# Reading an antibody interface with a Vibrio acyl-CoA synthetase

The starting design was an antibody Fv set against a largely helical stretch of its target, an acyl-CoA synthetase from Vibrio (possibly just one domain of it). All structures and binding changes described here were computed, and none was checked by measurement.

Target: MKKVILLASLVMSASVFASTNTMTSHTSVYTDAYASKQQAYDAAFNLMDEMKAMNSAELKTALPIHENNVITPSVKIEDMSVSIDEFARSPGNIEYKAVLDVGYQYKFRESGNS

Starting design: VH: QVQLQQSGPRLVRPSQTLSLTCAISGDSIDSFFIKWNWIRQSPSRGLEWLGYTAYLPSWFNDYAVSVKSRITVNPDTSRNQFTLQLNSVTPEDTALYYCARGTATPGFQYWGQGTLVTVSS VL: QSALTQPASVSGSPGQSITISCTGTSSYVKDGDEVSWYQQHPDKAPKVLLYYKGTRASGVSSRFSGSKSGNTASLTISGLQAEDQADYHCSSLTSNSQRVFGGGTKLTVL

The predicted pose of the binder on its target:
């Protein structure tokens, strides 16, 4: 079973110093589809618990981070929330996916050129 | 129900590579955030965690400092299994080797049956 | 030498309570909340008893409980039974994300 991850919009606050910058971003993690809303919530809160337990190196791998010079200990989750997407592919067959929205922050160093 | 079945040779010569396999049933090796671990046990050092592979929307590995230069843990998604390779073994690598399933939260709920590996000439 | 210190052995009589300690330095045990506990009978793989923060694994008797104080975590077994005779191991994560185990404690039920 594979989870689908959608990249969220980026909100950025950059330092004026060339040596270290801070990135703040969001991403979405979806659960499998379930026949009940409660199953979808349960799956999403399990994901939330797992992400809370990750260290910075694991988070750096799991979260969308595109910079090369990331200060790994700075990678952290700032908040998370769960919402439910209800959908149907045919009449009377309603399914639910949960969406875990993950807000995170990290720091990185710019190269000294140009 | 999750079960872990180990296989591999029980005798390895010094300087060779120790290679063990752990086959998974009741779960998928690429289940998100599941850590697939190797742990060994010897009378002199007790239980020692060696490392894991995990699918964190891409493959991630982490290894114990004591073996980091010699160890590789590889997933095999087509066979739903993972392997331990420990290079340049010495008699001090003689131990009972276990595979174990964990998560980011502490705790190894599922263990393989164990493989006693002897390193001697 | 193990990063987590356990007594080498403990003993008790049926019906008594016993406690097994697991002590680390600050670099190996941050709060004691990250300690997990395992029971191992002869010739068997370890079996998890308590997860992080003392949460009991499914099917584990309420006779097993965990506590912490500073850099020391404790496993308490109440109402000791003959089947509790086994080796007991603690495990934790270091600040460098290395998993470590205690040296183990042999419990003898007299």
């Amino acid at each position: 079973m594979k989870k689908v991850i959608l990249l969220a919009s980026l909100v950025m606050s950059a330092s004026v110093f060339a040596s270290t910058n801070t990135m703040t971003s969001h991403t979405s993690v979806y659960t499998d589809a379930y026949a009940s809303k409660q199953q979808a919530y349960d799956a999403a809160f399990n994901l939330m618990d797992e992400m809370k337990a990750m260290n910075s190196a694991e988070l750096k791998t799991a979260l969308p981070i595109h910079e090369n010079n990331v200060i790994t200990p700075s990678v952290k989750i700032e908040d998370m929330s769960v919402s439910i997407d209800e959908f149907a592919r045919s009449p009377g067959n309603i399914e639910y996916k949960a969406v875990l929205d993950v807000g995170y922050q990290y720091k990185f160093r710019e190269s000294g050129n140009s | 129900q999750v079960q872990l079945q180990q296989s591999g040779p029980r005798l390895v010569r010094p300087s060779q590579t120790l290679s063990l396999t752990c086959a998974i049933s009741g779960d998928s090796i690429d289940s998100f955030f599941i850590k697939w671990n190797w742990i060994r046990q010897s009378p002199s050092r007790g239980l020692e965690w060696l490392g894991y592979t995990a699918y964190l929307p891409s493959w991630f590995n982490d290894y114990a400092v004591s073996v980091k230069s010699r160890i590789t843990v590889n997933p095999d998604t087509s066979r739903n299994q993972f392997t331990l390779q420990l290079n340049s073994v010495t008699p001090e690598d003689t131990a009972l080797y276990y595979c174990a399933r964990g998560t980011a939260t502490p705790g190894f709920q599922y263990w393989g049956q164990g493989t006693l590996v002897t390193v001697s000439s | 030498q193990s990063a987590l210190t356990q007594p080498a052995s403990v003993s008790g009589s049926p019906g008594q309570s016993i406690t097994i300690s697991c002590t680390g330095t600050s670099s190996y045990v941050k709060d004691g909340d990250e300690v997990s506990w395992y029971q191992q009978h002869p010739d068997k793989a370890p079996k998890v008893l308590l997860y992080y923060k003392g949460t009991r694994a499914s099917g584990v008797s309420s006779r097993f409980s965990g506590s912490k104080s500073g850099n020391t975590a404790s496993l308490t077994i109440s109402g000791l039974q003959a089947e509790d005779q086994a080796d007991y191991h603690c495990s934790s994560l270091t600040s460098n994300s290395q998993r470590v185990f205690g040296g183990g404690t042999k419990l003898t039920v007299l």

Numbering is sequential along each chain and follows no antibody scheme. H: and L: mark the binder's heavy and light chains; unprefixed residues belong to the target.

The heavy chain made most of the contact. H:Lys35 formed a salt bridge with Glu58, which also took a hydrogen bond from H:Tyr52. In CDR-H3, H:Thr103 and the backbone of H:Ala104 hydrogen-bonded to Glu50. H:Phe33 lay against Leu47 and Met54, H:Phe32 met Lys3, and H:Leu56 and H:Phe60 together covered Ala57, Glu58, Thr61 and Ala62. From the light chain, L:Ser97 hydrogen-bonded to Asn55.

Each trial mutated the best design so far, called the parent, and was compared with it.

## Trial 1: H:Phe33Val/H:Pro57Arg

With the starting design as the baseline, H:Phe33Val/H:Pro57Arg greatly raised predicted affinity. In CDR-H1, the smaller valine kept Leu47 and Met54 and also met Glu50. In CDR-H2, proline had only grazed Ala62, whereas the long arginine lay along Ala62, Leu63 and Pro64. H:Phe32 gained contact with Leu47, and H:Leu56 formed a backbone-to-backbone hydrogen bond with Ala62. Both loops seemed to sit more snugly, though neither mutation could be credited alone. This variant became the parent.

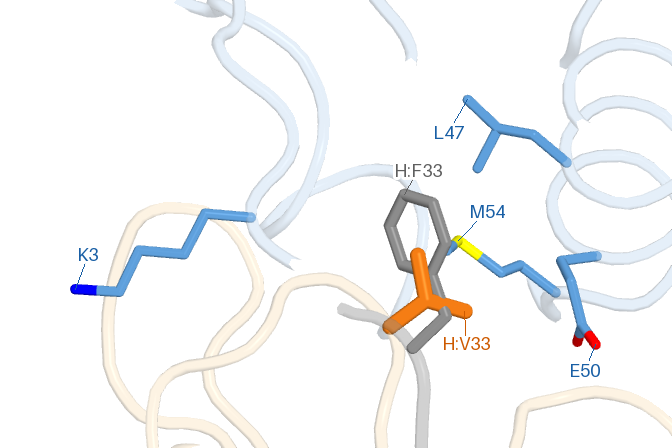
H:Phe33Val, with the old side chain in gray, the new one in orange, and target Lys3, Leu47, Glu50 and Met54 in blue. The close-ups each come from a single predicted structure, whose polar contacts are dashed; some don't hold up in repeat predictions, and the text doesn't count them.

## Trial 2: H:Phe32Trp/H:Arg57Val

The takeaway for H:Phe32Trp/H:Arg57Val was that predicted binding deteriorated sharply. In the parent, H:Phe32 nestled among the nonpolar Val29, Leu47, Met51 and Ala62, while H:Arg57 spanned Ala62 to Pro64. The variant could not be placed reliably on the target. Tryptophan may have been too bulky, valine too short, or both.

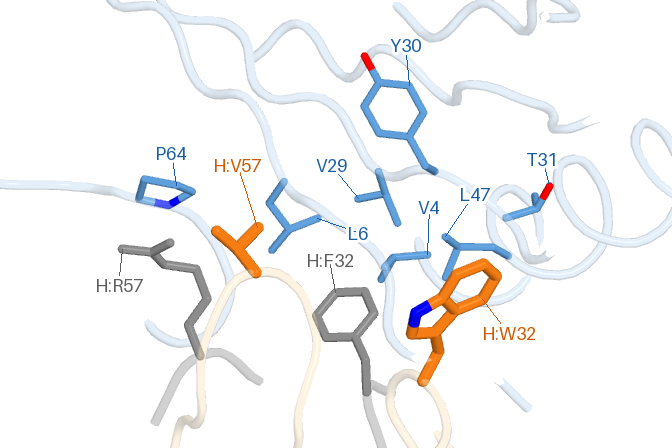
H:Phe32Trp/H:Arg57Val, with target residues including Val29, Leu47 and Pro64.

## Trial 3: H:Tyr52Val/H:Phe60Met

H:Tyr52Val/H:Phe60Met was expected to lower affinity substantially. No dependable pose emerged, leaving only the parent's contacts to reason from. Valine lacks the hydroxyl that tyrosine offered Glu58, and flexible methionine may have been a poor substitute for a flat ring over Ala57, Glu58 and Thr61.

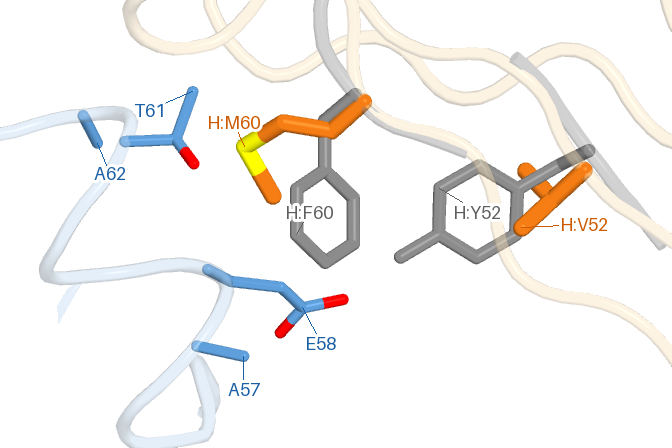
H:Tyr52Val/H:Phe60Met laid onto the parent's pose, beside target Ala57, Glu58, Thr61 and Ala62.

## Trial 4: H:Tyr52Asn/H:Leu56Ser

Following H:Tyr52Asn/H:Leu56Ser, modelled binding was much reduced, and the binder's position became uncertain. Asparagine can donate a hydrogen bond but probably could not reach Glu58 as tyrosine had. Serine offered little of the surface that leucine had laid against Glu58, Thr61 and Ala62. Either CDR-H2 change could have been responsible.

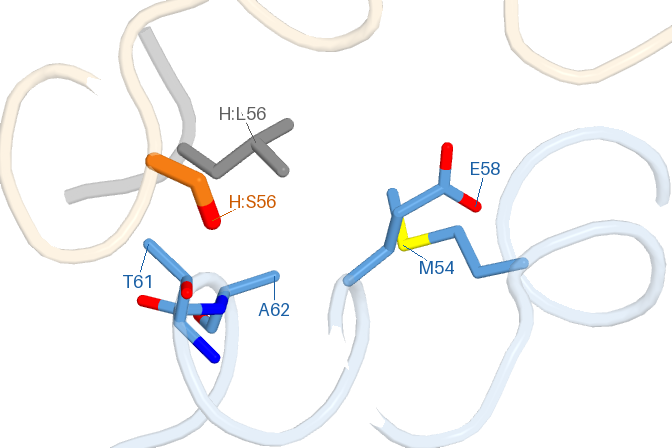
H:Leu56Ser laid onto the parent's pose, near target Met54, Glu58, Thr61 and Ala62.

## Trial 5: H:Asp27Asn/H:Arg57Thr

H:Asp27Asn/H:Arg57Thr yielded a binder predicted to grip less firmly than the parent. Position H:27, in CDR-H1, made no lasting contact with either side chain. H:Thr57 kept Pro64 but gave up Ala62 and Leu63, and the binder shifted. H:Leu56 traded Glu58 and Thr61 for Val29 and Met51, H:Phe32 met Tyr30, and H:Tyr52 lost its bond to Glu58. Shorter reach at H:57 was a plausible cause, but it was not tested alone.

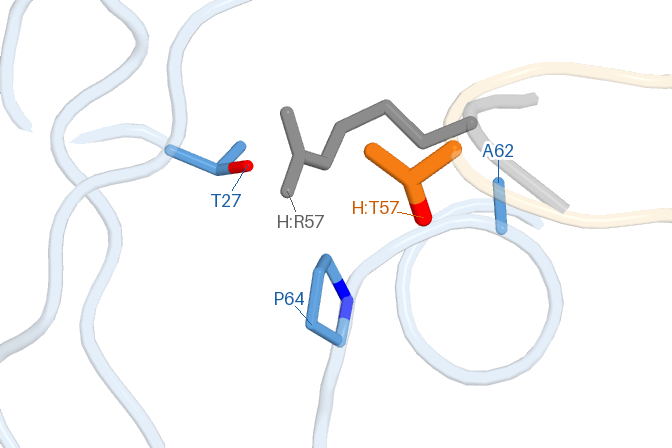
H:Arg57Thr near target Thr27, Ala62 and Pro64, with the parent laid onto the new pose.

## Trial 6: L:Lys53Tyr

For variant L:Lys53Tyr, computed affinity was far lower than the parent's. This CDR-L2 lysine had formed a salt bridge with Asp49, and the variant found no convincing pose. An uncharged ring cannot preserve that pairing, so lost charge, added bulk or both probably mattered.

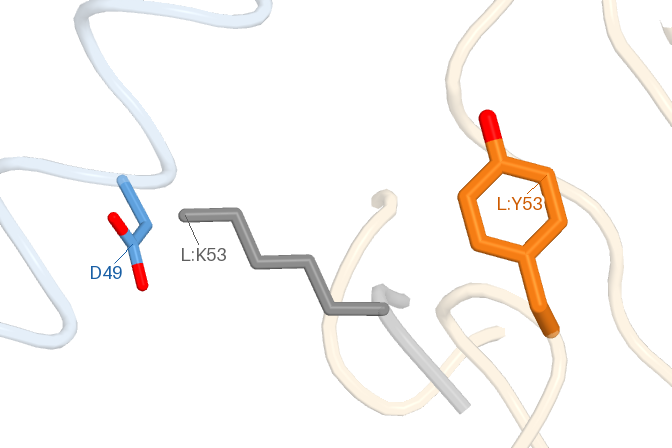
L:Lys53Tyr laid onto the parent's pose, beside target Asp49.

## Trial 7: H:Val33Thr/H:Phe60Tyr

Against the parent as baseline, H:Val33Thr/H:Phe60Tyr lowered predicted affinity steeply, and the pose was unresolved. Each mutation roughly preserved shape but introduced a hydroxyl, one where valine had met Leu47, Glu50 and Met54, the other where phenylalanine had covered Ala57, Glu58 and Thr61. Burying a hydroxyl without a partner is costly, which might have applied at either site.

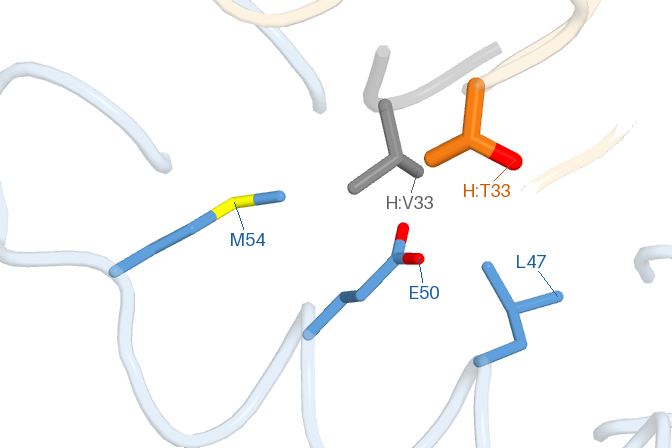
H:Val33Thr with target Leu47, Glu50 and Met54.

## Trial 8: H:Ala104Gln

The verdict on H:Ala104Gln was that modelled binding deteriorated badly. Alanine had rested against Glu50 while its backbone hydrogen-bonded to it. Such a close approach probably left little room for glutamine, although there was no trustworthy pose to confirm crowding.

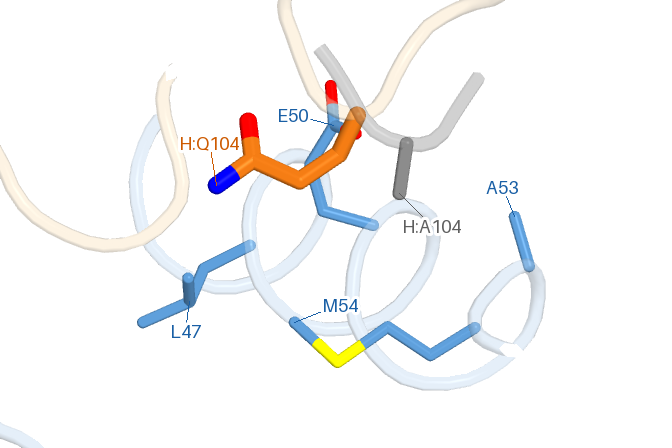
H:Ala104Gln laid onto the parent's pose, among target Leu47, Glu50, Ala53 and Met54.

## Trial 9: H:Val33His

H:Val33His was expected to cut affinity severely. Valine had fitted against Leu47, Glu50 and Met54; with histidine, the binder had no clear placement. This single change suggested that a larger, polar ring suited the mostly greasy patch poorly, consistent with valine's better showing in the paired comparisons with phenylalanine and threonine.

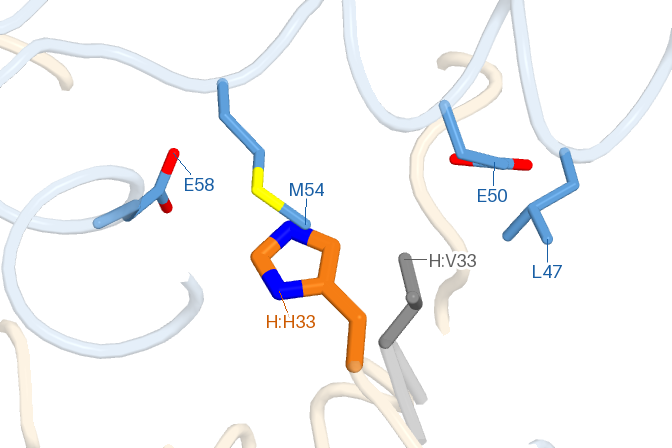
H:Val33His laid onto the parent's pose, near target Leu47, Glu50, Met54 and Glu58.

## Trial 10: L:Glu34Tyr

Following L:Glu34Tyr, predicted binding was enhanced. The CDR-L1 glutamate had made no consistent contact, whereas tyrosine leaned on Ala53. An aromatic ring can cover an exposed methyl group, and shedding a negative charge may also have helped against a helix bearing Asp49 and Glu50. The mutation was carried forward into a new parent.

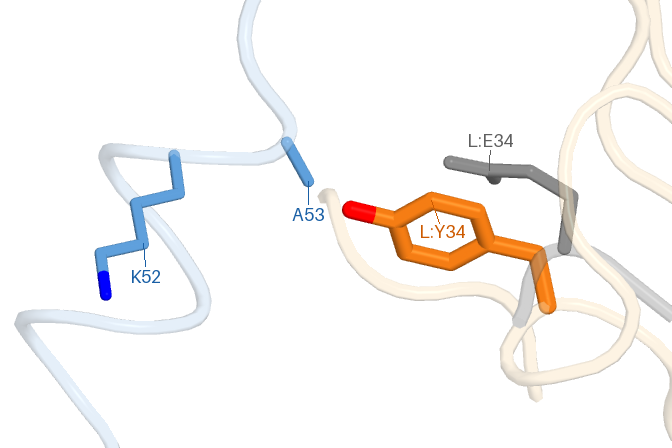
L:Glu34Tyr beside target Lys52 and Ala53.

## Trial 11: H:Lys35Tyr/H:Leu56Asn

H:Lys35Tyr/H:Leu56Asn gave a binder modelled to hold the target far less firmly. The salt bridge to Glu58 disappeared, and tyrosine merely brushed Met54. H:Asn56 stayed against Thr61 and Ala62 and hydrogen-bonded to the backbones of Thr61 and Leu63, but lost leucine's Glu58 contact and backbone bond to Ala62. In the shifted pose, H:Phe32 gained Ala62, H:Phe60 left Ala57 and H:Tyr52 released Glu58. The new bonds apparently could not repay the losses around Glu58.

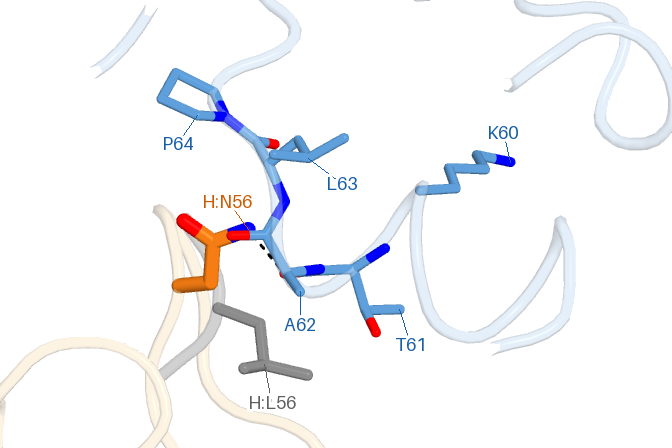
H:Leu56Asn beside target Lys60 through Pro64, with the parent laid onto the new pose.

## Trial 12: L:Leu93Gln

For variant L:Leu93Gln, predicted affinity was similar to the parent's. The CDR-L3 leucine had only skimmed Ala53, and glutamine made no persistent contact. L:Tyr34 lost Ala53, while H:Ala104 gained it and H:Phe32 met Met51. These exchanges may have cancelled out, and the parent was kept.

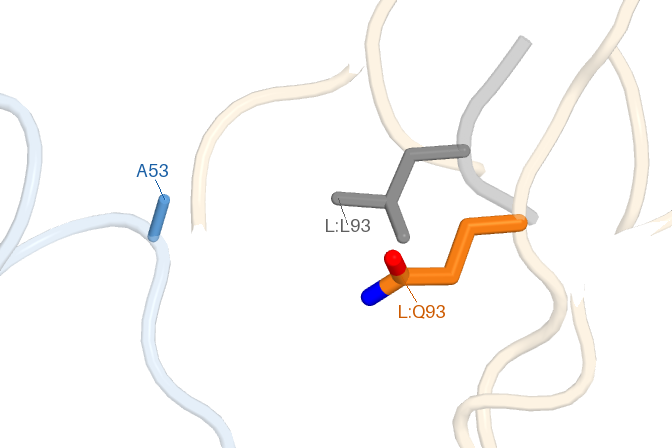
L:Leu93Gln near target Ala53.

## Trial 13: H:Lys35Arg/L:Leu93Arg

Relative to the parent, H:Lys35Arg/L:Leu93Arg kept computed affinity at about baseline. H:Arg35 preserved the positive charge and the salt bridge with Glu58. L:Arg93 settled against Ala53 and hydrogen-bonded to its backbone, and H:Ala104 also reached Ala53. The extra contacts brought no evident benefit, and neither mutation was retained.

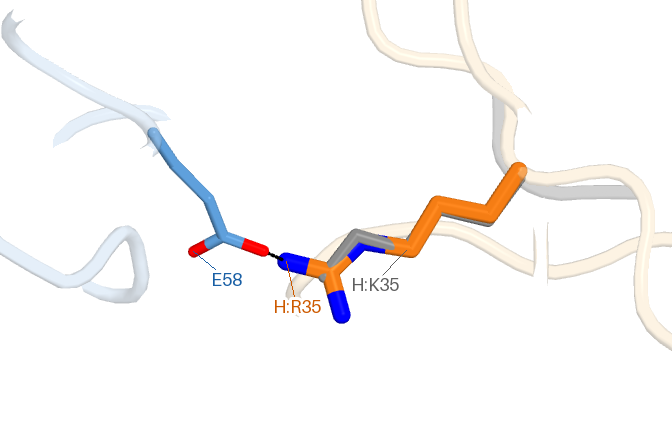
H:Lys35Arg with target Glu58.

## Trial 14: H:Lys35Arg/H:Phe60Val

The upshot of H:Lys35Arg/H:Phe60Val was a large decline in predicted binding. Arginine again paired with Glu58, but valine touched only Thr61, giving up Ala57 and Glu58. Since H:Arg35 had been tolerated in trial 13, albeit with another partner, the missing ring was the likelier cause.

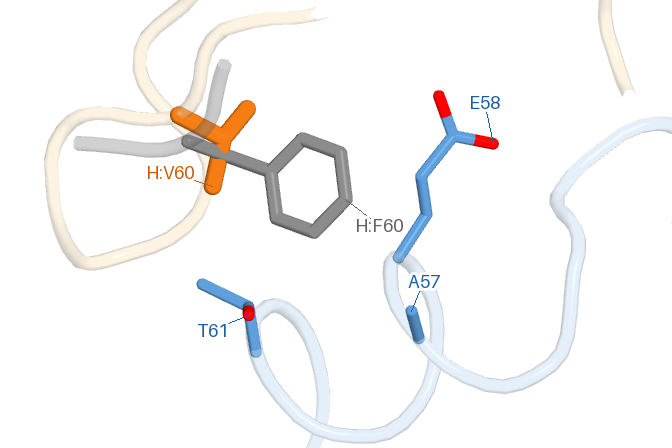
H:Phe60Val beside target Ala57, Glu58 and Thr61.

## Trial 15: L:Ser97Tyr

L:Ser97Tyr was expected to leave affinity essentially intact. Tyrosine lost serine's hydrogen bond to Asn55 but stayed against that residue and also reached Ala53. Broader contact seemed to offset the lost bond at this CDR-L3 position, and the parent remained unchanged.

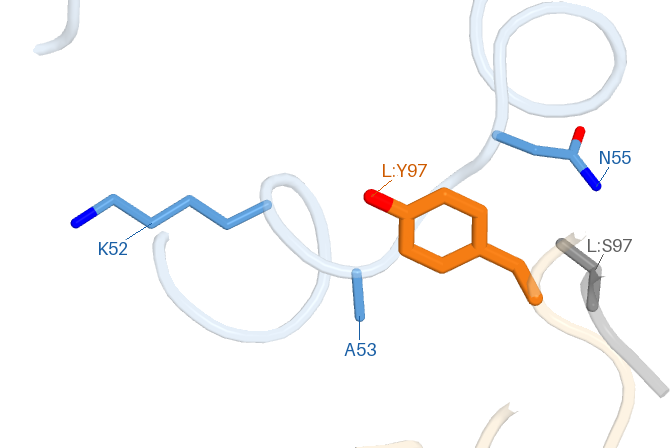
L:Ser97Tyr near target Lys52, Ala53 and Asn55.

## Trial 16: H:Pro106Leu

Following H:Pro106Leu, modelled binding was enhanced. The CDR-H3 proline had no stable contact and leucine only grazed Glu50, so direct contact explained little. Elsewhere, the backbone of L:Asn96 gained a hydrogen bond to Asn55, and L:Ser97 moved its hydrogen bond from Asn55 to the backbone of Ala53. Removing proline's constraint may have let the neighbouring loops settle differently. The mutation was kept.

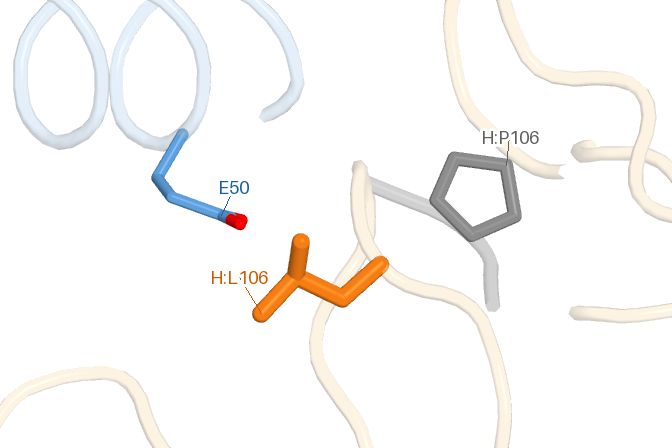
H:Pro106Leu near target Glu50, with the parent laid onto the new pose.

## The resulting design

The best design combined H:Phe33Val/H:Pro57Arg/H:Pro106Leu/L:Glu34Tyr. It was predicted to bind far better than the start, with a confidently modelled interface.

Final design: VH: QVQLQQSGPRLVRPSQTLSLTCAISGDSIDSFVIKWNWIRQSPSRGLEWLGYTAYLRSWFNDYAVSVKSRITVNPDTSRNQFTLQLNSVTPEDTALYYCARGTATLGFQYWGQGTLVTVSS VL: QSALTQPASVSGSPGQSITISCTGTSSYVKDGDYVSWYQQHPDKAPKVLLYYKGTRASGVSSRFSGSKSGNTASLTISGLQAEDQADYHCSSLTSNSQRVFGGGTKLTVL

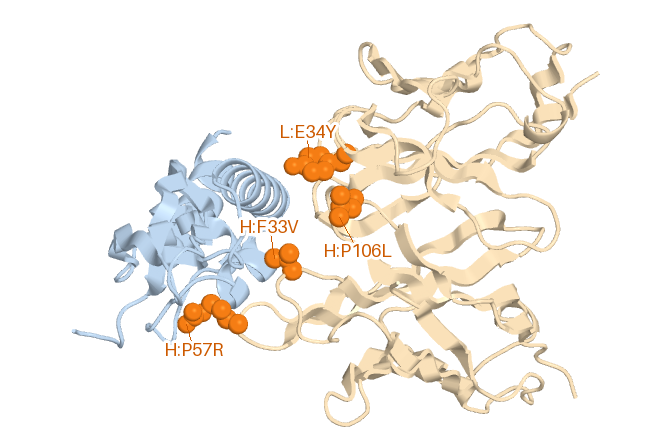
The whole final complex, with the target pale blue, the binder pale orange, and side chains that differ from the start as orange spheres.

## What this target wants from a binder

The predictions favored polar anchors on the target's glutamates, surrounded by closely fitted nonpolar contact. Glu58 was best served by a positive charge at H:35 and tyrosine at H:52. Glu50 took hydrogen bonds from H:Thr103, H:Ala104 and H:Thr105, with a small side chain preferred at H:104.

Around these anchors, the better models had compact, nonpolar valine at H:33, phenylalanine at H:32 and H:60, leucine at H:56, and a long arginine at H:57 reaching Ala62 to Pro64. Much of that evidence came from paired mutations. Single changes supported tyrosine at L:34, over Ala53, and leucine at H:106. They also favored lysine over tyrosine at L:53, although in the final model it was L:Tyr52 that contacted Asp49. Positions L:93 and L:97 tolerated the substitutions tried.

The predictions argued against removing Glu58's partners, shortening the contacting side chains of CDR-H2, enlarging H:104, or putting polar groups against the Leu47 and Met54 patch.